User: The target is a bacterial protein with a carboxymuconolactone decarboxylase-like domain, and its sequence may cover just one domain. The site is mostly helical, with a loop near the N-terminus. The binder is a nanobody.

Target: MTVWKQEPIAEYKEFIRAFPELSERFSELIGKIMSQPKLDKKHKELIILALLAAQQFESGFKFHVKEAQNWGASREEILEAVSLLLPYGNVSSFLKSIWWLKDLGVI

Starting nanobody: QVQLVESGGGLVRTGGSLRLSCAASGSNRVIYAMKWYRQAPGLQREWIATIRTVGSIDYASSVEGRFTGSRENEETVYLYLNNLEPEDTAVYYCEVKYFAAYEDYWGQGTQVTVSS

This is the structural model for those sequences.
Amino acid sequence: MTVWKQEPIAEYKEFIRAFPELSERFSELIGKIMSQPKLDKKHKELIILALLAAQQFESGFKFHVKEAQNWGASREEILEAVSLLLPYGNVSSFLKSIWWLKDLGVI
Amino acid sequence: QVQLVESGGGLVRTGGSLRLSCAASGSNRVIYAMKWYRQAPGLQREWIATIRTVGSIDYASSVEGRFTGSRENEETVYLYLNNLEPEDTAVYYCEVKYFAAYEDYWGQGTQVTVSS
Repeated sequence: MTVWKQEPIAEYKEFIRAFPELSERFSELIGKIMSQPKLDKKHKELIILALLAAQQFESGFKFHVKEAQNWGASREEILEAVSLLLPYGNVSSFLKSIWWLKDLGVI
Repeated sequence: QVQLVESGGGLVRTGGSLRLSCAASGSNRVIYAMKWYRQAPGLQREWIATIRTVGSIDYASSVEGRFTGSRENEETVYLYLNNLEPEDTAVYYCEVKYFAAYEDYWGQGTQVTVSS
């Protein structure tokens, strides 16, 4: 059994504590979106981490880098996803993402 | 594939106690909550308790004070049924909810019968 169980990020845990019913519905919505069949889990996770990088959401980005790895994304695939920020995001988001990948030990 | 196994049901007299357990296996996803329901013959399934991985345990008013949920580990929960009455006779079901998952997973149920 591949082990990739990640606890929700601290921000999400506070969401659960404050809004138990709303967070349950939101978690189900995430599940429904992620279960759509045409784009596999790895590529969905690569898109998600790039979106979160563009928003400079560090904890979310780090969580989804690990999720991408759990679905088989290589170091090189993650770097390519992040590189798209250069022309289609911004330089500061790209540089932050490189720093965060170093913090995670990906690079 | 996900499997849920409920156990601990049986026949007890009024005023007796039972411990139900539910164990989930077959997934590498994080469990968000495990929920208990019951269904008496001819009635709709009734929510009993929700045991979340974060936060407090919620109970239906019909069992508050008599039933206590607890979490053994990430994949196993218990439901302690105390001061049982004939009205508690039902098949008790466990449901597991995985974080960021849409599909609901249910066990086959465990029968609880409370005699006079």

How are mutations judged?

Expert: Every structure and binding change here is computed, not measured. Each step is compared with the parent, the best design so far. Numbering runs sequentially along each chain, without an antibody scheme.

User: Binder A101, in CDR3, grazes target S27, E28 and G31. Does predicted binding rise after A101P?

Expert: No, it falls sharply. No reliable pose emerges, but proline may restrict the backbone in a way this loop cannot accommodate.

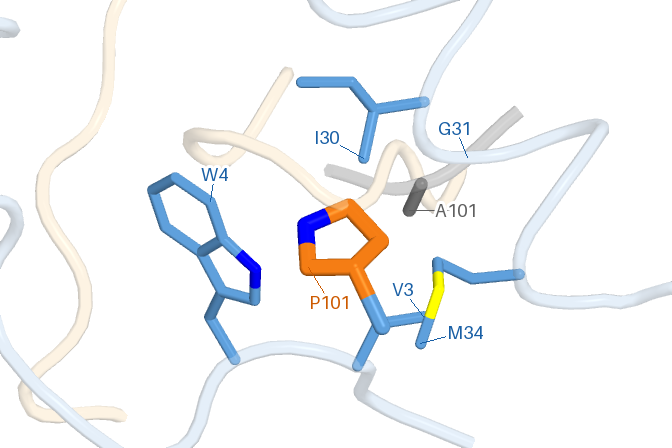
A101P beside target I30, G31 and M34, with the old side chain gray, the new one orange and target residues blue. Here and below, any dashes link polar atoms that lie close in one sampled model; the discussion ignores those that don't recur across predictions.

User: Binder Y32, in CDR1, rests against target I16 and E24 and hydrogen-bonds to S23 and the P20 and E24 backbones. Binder Y102, in CDR3, lies against target E28, G31 and K32. Is Y32L+Y102Q predicted to outperform the parent?

Expert: No, it underperforms, and its placement is uncertain. Losing two aromatic rings may cost packing, though this step cannot separate their effects.

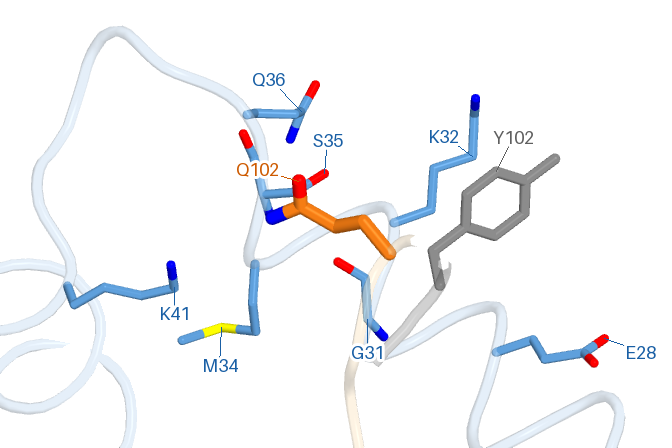
Y102Q, overlaid on the parent's pose, near target E28, G31 and K32.

User: Would the model prefer Y102W, enlarging the ring that meets target E28, G31 and K32?

Expert: No, it prefers the parent. The variant has no dependable pose; tryptophan may fit this helix surface less well than tyrosine.

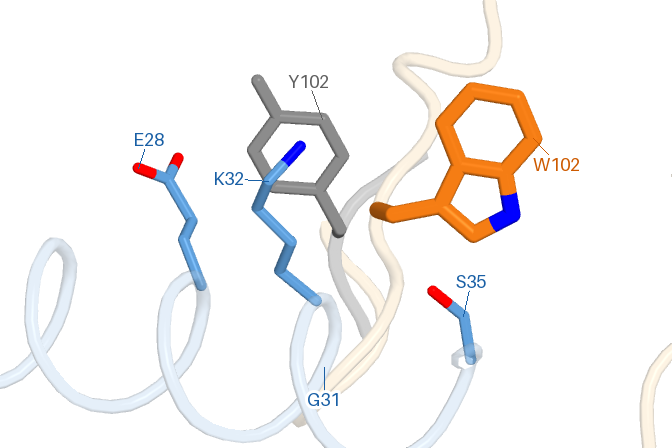
Y102W, overlaid on the parent's pose, near target E28, G31, K32 and S35.

User: What is expected from Y32L alone, replacing the tyrosine against target I16, P20, S23 and E24?

Expert: Probably diminished binding. The complex cannot be placed confidently. Leucine lacks tyrosine's hydroxyl, and this parent may depend on its hydrogen bonds.

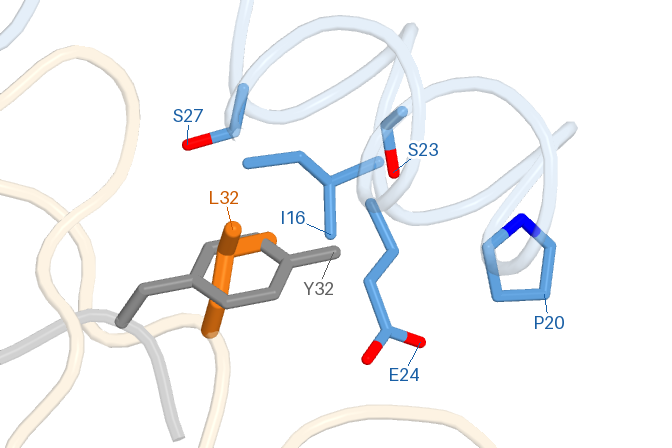
Y32L among target I16, P20, S23 and E24.

User: Does predicted binding rise when Y102R replaces the ring lying along target E28, G31 and K32?

Expert: No, it stays about flat, so the parent is kept. R102 meets target S35 instead. Binder K97 gains packing and a salt bridge with target E24 but nears the like-charged R25, while binder E74 loses its bridge to target K5. These changes may cancel out.

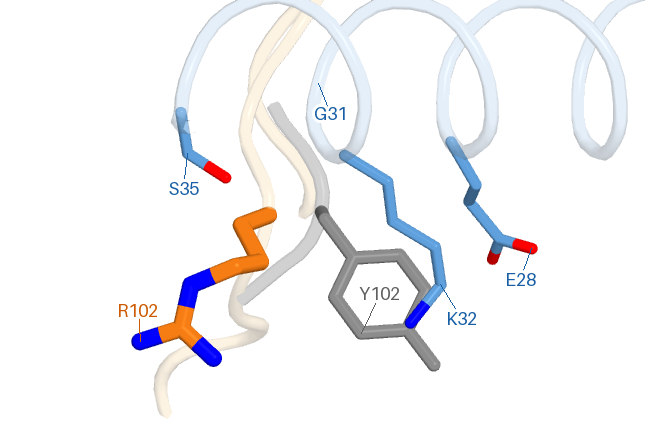
Y102R beside target E28, G31, K32 and S35.

User: Binder N28, in CDR1, only brushes target W4 and K5. Is N28M predicted to outperform the parent?

Expert: No, it is on par and is not kept. M28 reaches target N70 and binder Y32 adds packing with target S23, but binder E74 loses its bridge to target K5. The trade seems to bring little.

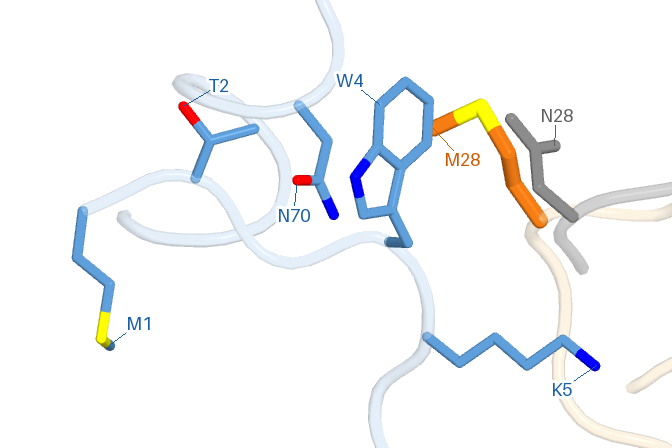
N28M near target W4, K5 and N70.

User: Binder S27, in CDR1, grazes target K5. Binder A100, in CDR3, touches target I30 and makes a backbone hydrogen bond to target S27. Would S27G+A100R be preferred?

Expert: Yes, it is predicted to bind better and becomes the parent. R100 keeps alanine's contacts, adds target F63 and forms salt bridges with E45 and E67. G27 still grazes target K5. Binder R29 also bridges to target E67, while binder K97 nears target R25 and binder E74 loses its bridge. Arginine's long, positively tipped chain plausibly suits this mixed hydrophobic and acidic patch, although neither mutation is tested alone.

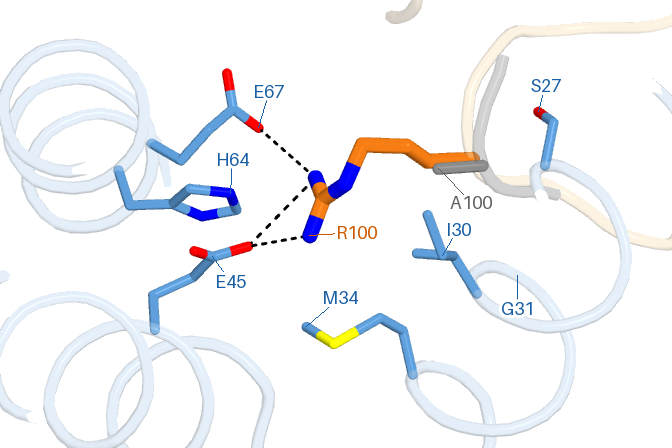
A100R among target S27, I30, E45 and E67.

User: In this parent, binder Y32 contacts target I16 and E24, with hydrogen bonds to S23 and the E24 backbone. What is expected from Y32L here?

Expert: Probably improved binding, and it is carried forward. L32 only skims target P8, I16 and S27, while binder K97 gains packing against target E24. The contacts do not readily explain the reversal. Perhaps, with S27G+A100R present, the binder no longer needs tyrosine's hydrogen bonds and settles better around a smaller residue.

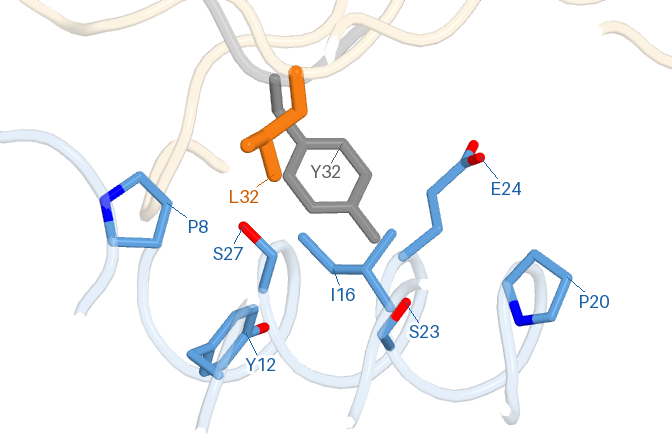
Y32L near target P8, I16, E24 and S27.

User: Binder F99, in CDR3, nestles against target P8, Y12 and F63. Does predicted binding rise after F99Y?

Expert: No, it falls. Y99 keeps the same neighbors, but binder K97 loses its packing against target E24. The added hydroxyl may be costly to bury in these hydrophobic surroundings.

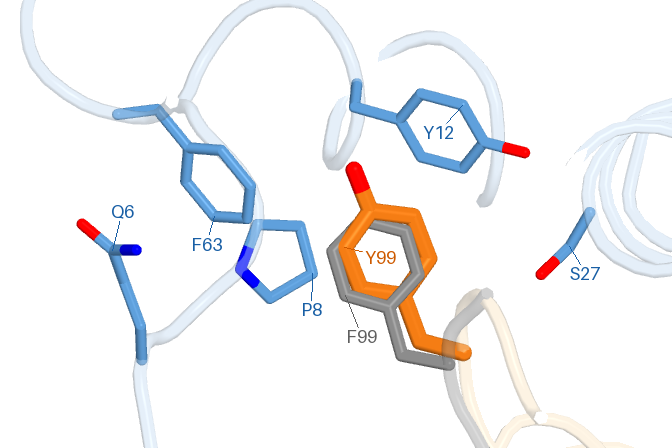
F99Y beside target P8, Y12 and F63.

User: In CDR1, binder V30 lies along target K5, Q6 and E7, and binder K35 forms a salt bridge with target E24, close to R25. Is V30E+K35N predicted to outperform the parent?

Expert: No, it underperforms by a wide margin. E30 contacts target E7 and P8, bringing two negative charges together. N35 has no stable contact, and binder K97 loses packing against target E24. Both repulsion and the missing bridge could contribute.

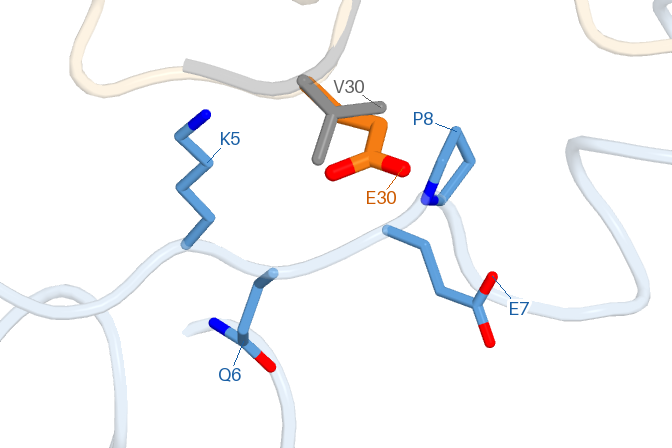
V30E along target K5, Q6, E7 and P8.

User: Binder A101 skims target S27, E28 and G31, while binder Y102 covers target E28, G31 and K32. Would A101N+Y102R be preferred?

Expert: No, the parent is predicted to bind better. N101 adds no contacts, R102 trades target E28 for S35, and binder V30 loses target Q6. Y102R is neutral in the starting design, which casts suspicion on A101N, but the parent has since changed.

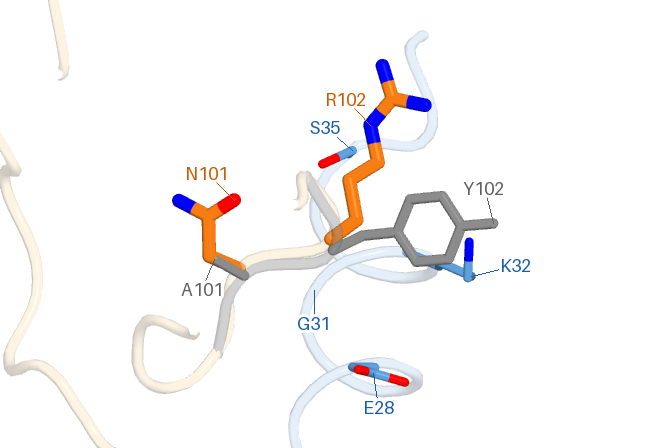
A101N+Y102R near target E28, G31, K32 and S35.

User: Binder V54, in CDR2, sits against target K13, I16 and R17. What is the expected outcome of V54W?

Expert: Probably improved binding, and this becomes the parent. W54 keeps target K13 and exchanges I16 and R17 for E7 and P8. Its broad ring may span the gap between helix and loop. Binder E74 also no longer sits near the like-charged target E7.

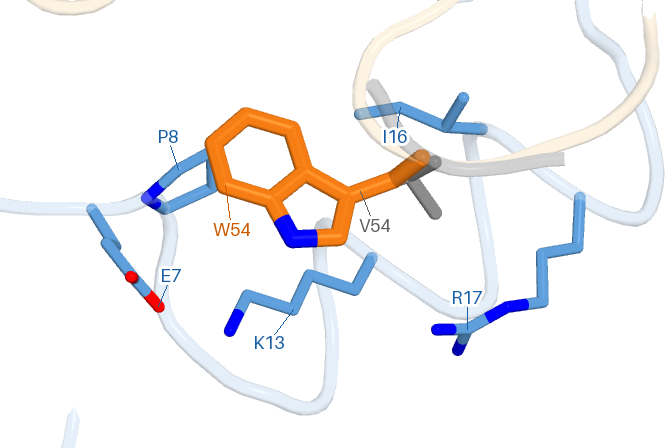
V54W among target E7, P8, K13, I16 and R17.

User: Binder K35 pairs with target E24 but lies near the positive R25. Does predicted binding rise after K35Y?

Expert: No, it falls. Y35 hydrogen-bonds to target E24, suggesting that the salt bridge is worth more than relief from the nearby positive charge.

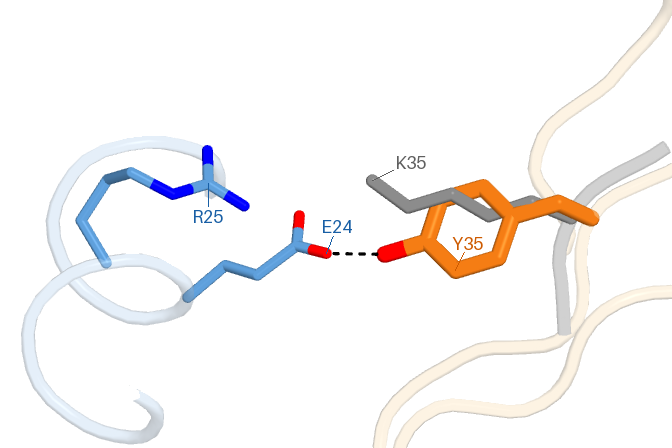
K35Y beside target E24 and R25.

User: Binder R52, in CDR2, rests on target P20 and forms a salt bridge with E21. Binder Y98, in CDR3, brushes target S27. Is R52L+Y98D predicted to outperform the parent?

Expert: No, it does far worse, with no trustworthy pose. Leucine cannot keep the bridge, and aspartate brings negative charge toward an acidic helix face. Either could be responsible.

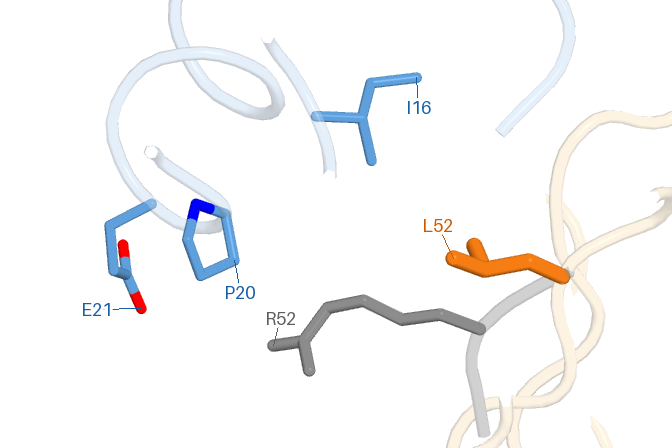
R52L near target I16, P20 and E21.

User: Binder R29, in CDR1, pairs with target E67. Binder R100 bridges to target E45 and E67 and contacts S27, I30 and F63. Would R29Y+R100A be preferred?

Expert: No, the parent is predicted to bind far better. The variant cannot be placed reliably. Removing both arginines probably leaves the acidic patch without partners, though their separate shares are unknown.

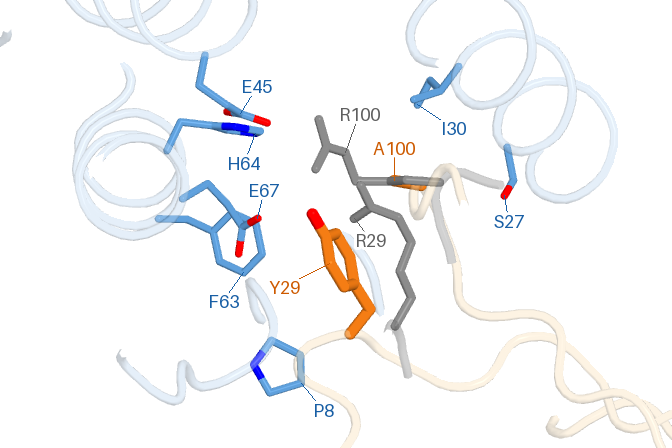
R29Y+R100A near target I30, E45, F63 and E67.

User: Binder G27 now makes a backbone hydrogen bond to target K5, and binder W54 lies against target E7, P8 and K13. What is expected from G27E+W54E?

Expert: Probably much weaker binding. E27 makes no lasting contact, and E54 packs only against target I16. Target K5 loses its bridge to binder E75, engaging binder E74 and N28 instead. Losing the large ring, losing glycine's flexibility and adding negative charge could all matter.

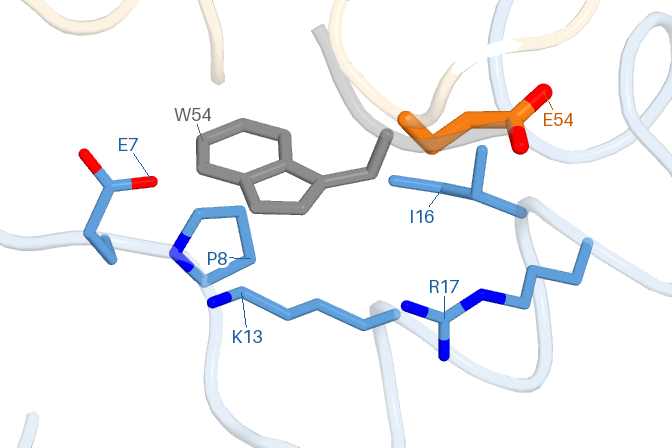
W54E among target E7, P8, K13 and I16.

User: Which design comes out best overall?

Expert: The one carrying S27G+Y32L+V54W+A100R. It is predicted to bind far better than the start, with moderate confidence in its interface.

Final nanobody: QVQLVESGGGLVRTGGSLRLSCAASGGNRVILAMKWYRQAPGLQREWIATIRTWGSIDYASSVEGRFTGSRENEETVYLYLNNLEPEDTAVYYCEVKYFRAYEDYWGQGTQVTVSS

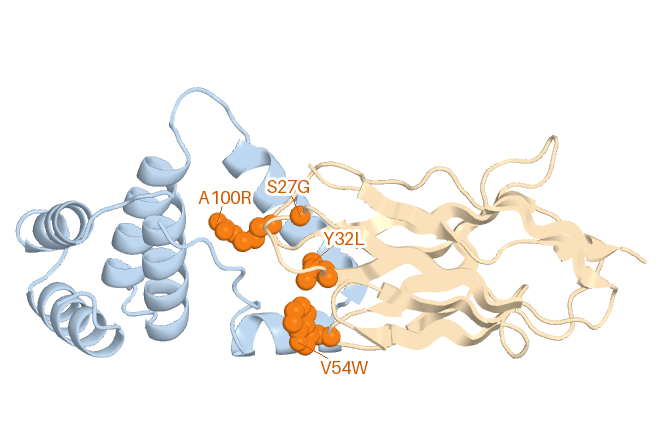
The final complex, with the target pale blue, the binder pale orange and side chains that differ from the start as orange spheres.

User: What does this target want from a binder?

Expert: The predictions favor positive side chains facing its glutamates: binder R100 with target E45 and E67, binder R29 with target E67, and binder R52, K35 and K97 with target E21, E24 and E28, respectively.

They also favor aromatic packing on the binder's side: tryptophan at 54 between the target's loop and helix, phenylalanine at 99 against target P8, Y12 and F63, and tyrosine at 102, where arginine is about as good in the starting design. Binder G27, V30 and framework E75 hold the loop around target K5. Leucine at binder position 32 is favored only once S27G+A100R is present, so a rejected mutation can merit another try in a new parent.

The predictions disfavor proline at binder position 101, tryptophan at 102, and tyrosine at 35 or 99. Combinations that remove salt-bridging arginines or add acidic residues to the binding loops fare especially poorly, though the blame within each pair remains unresolved.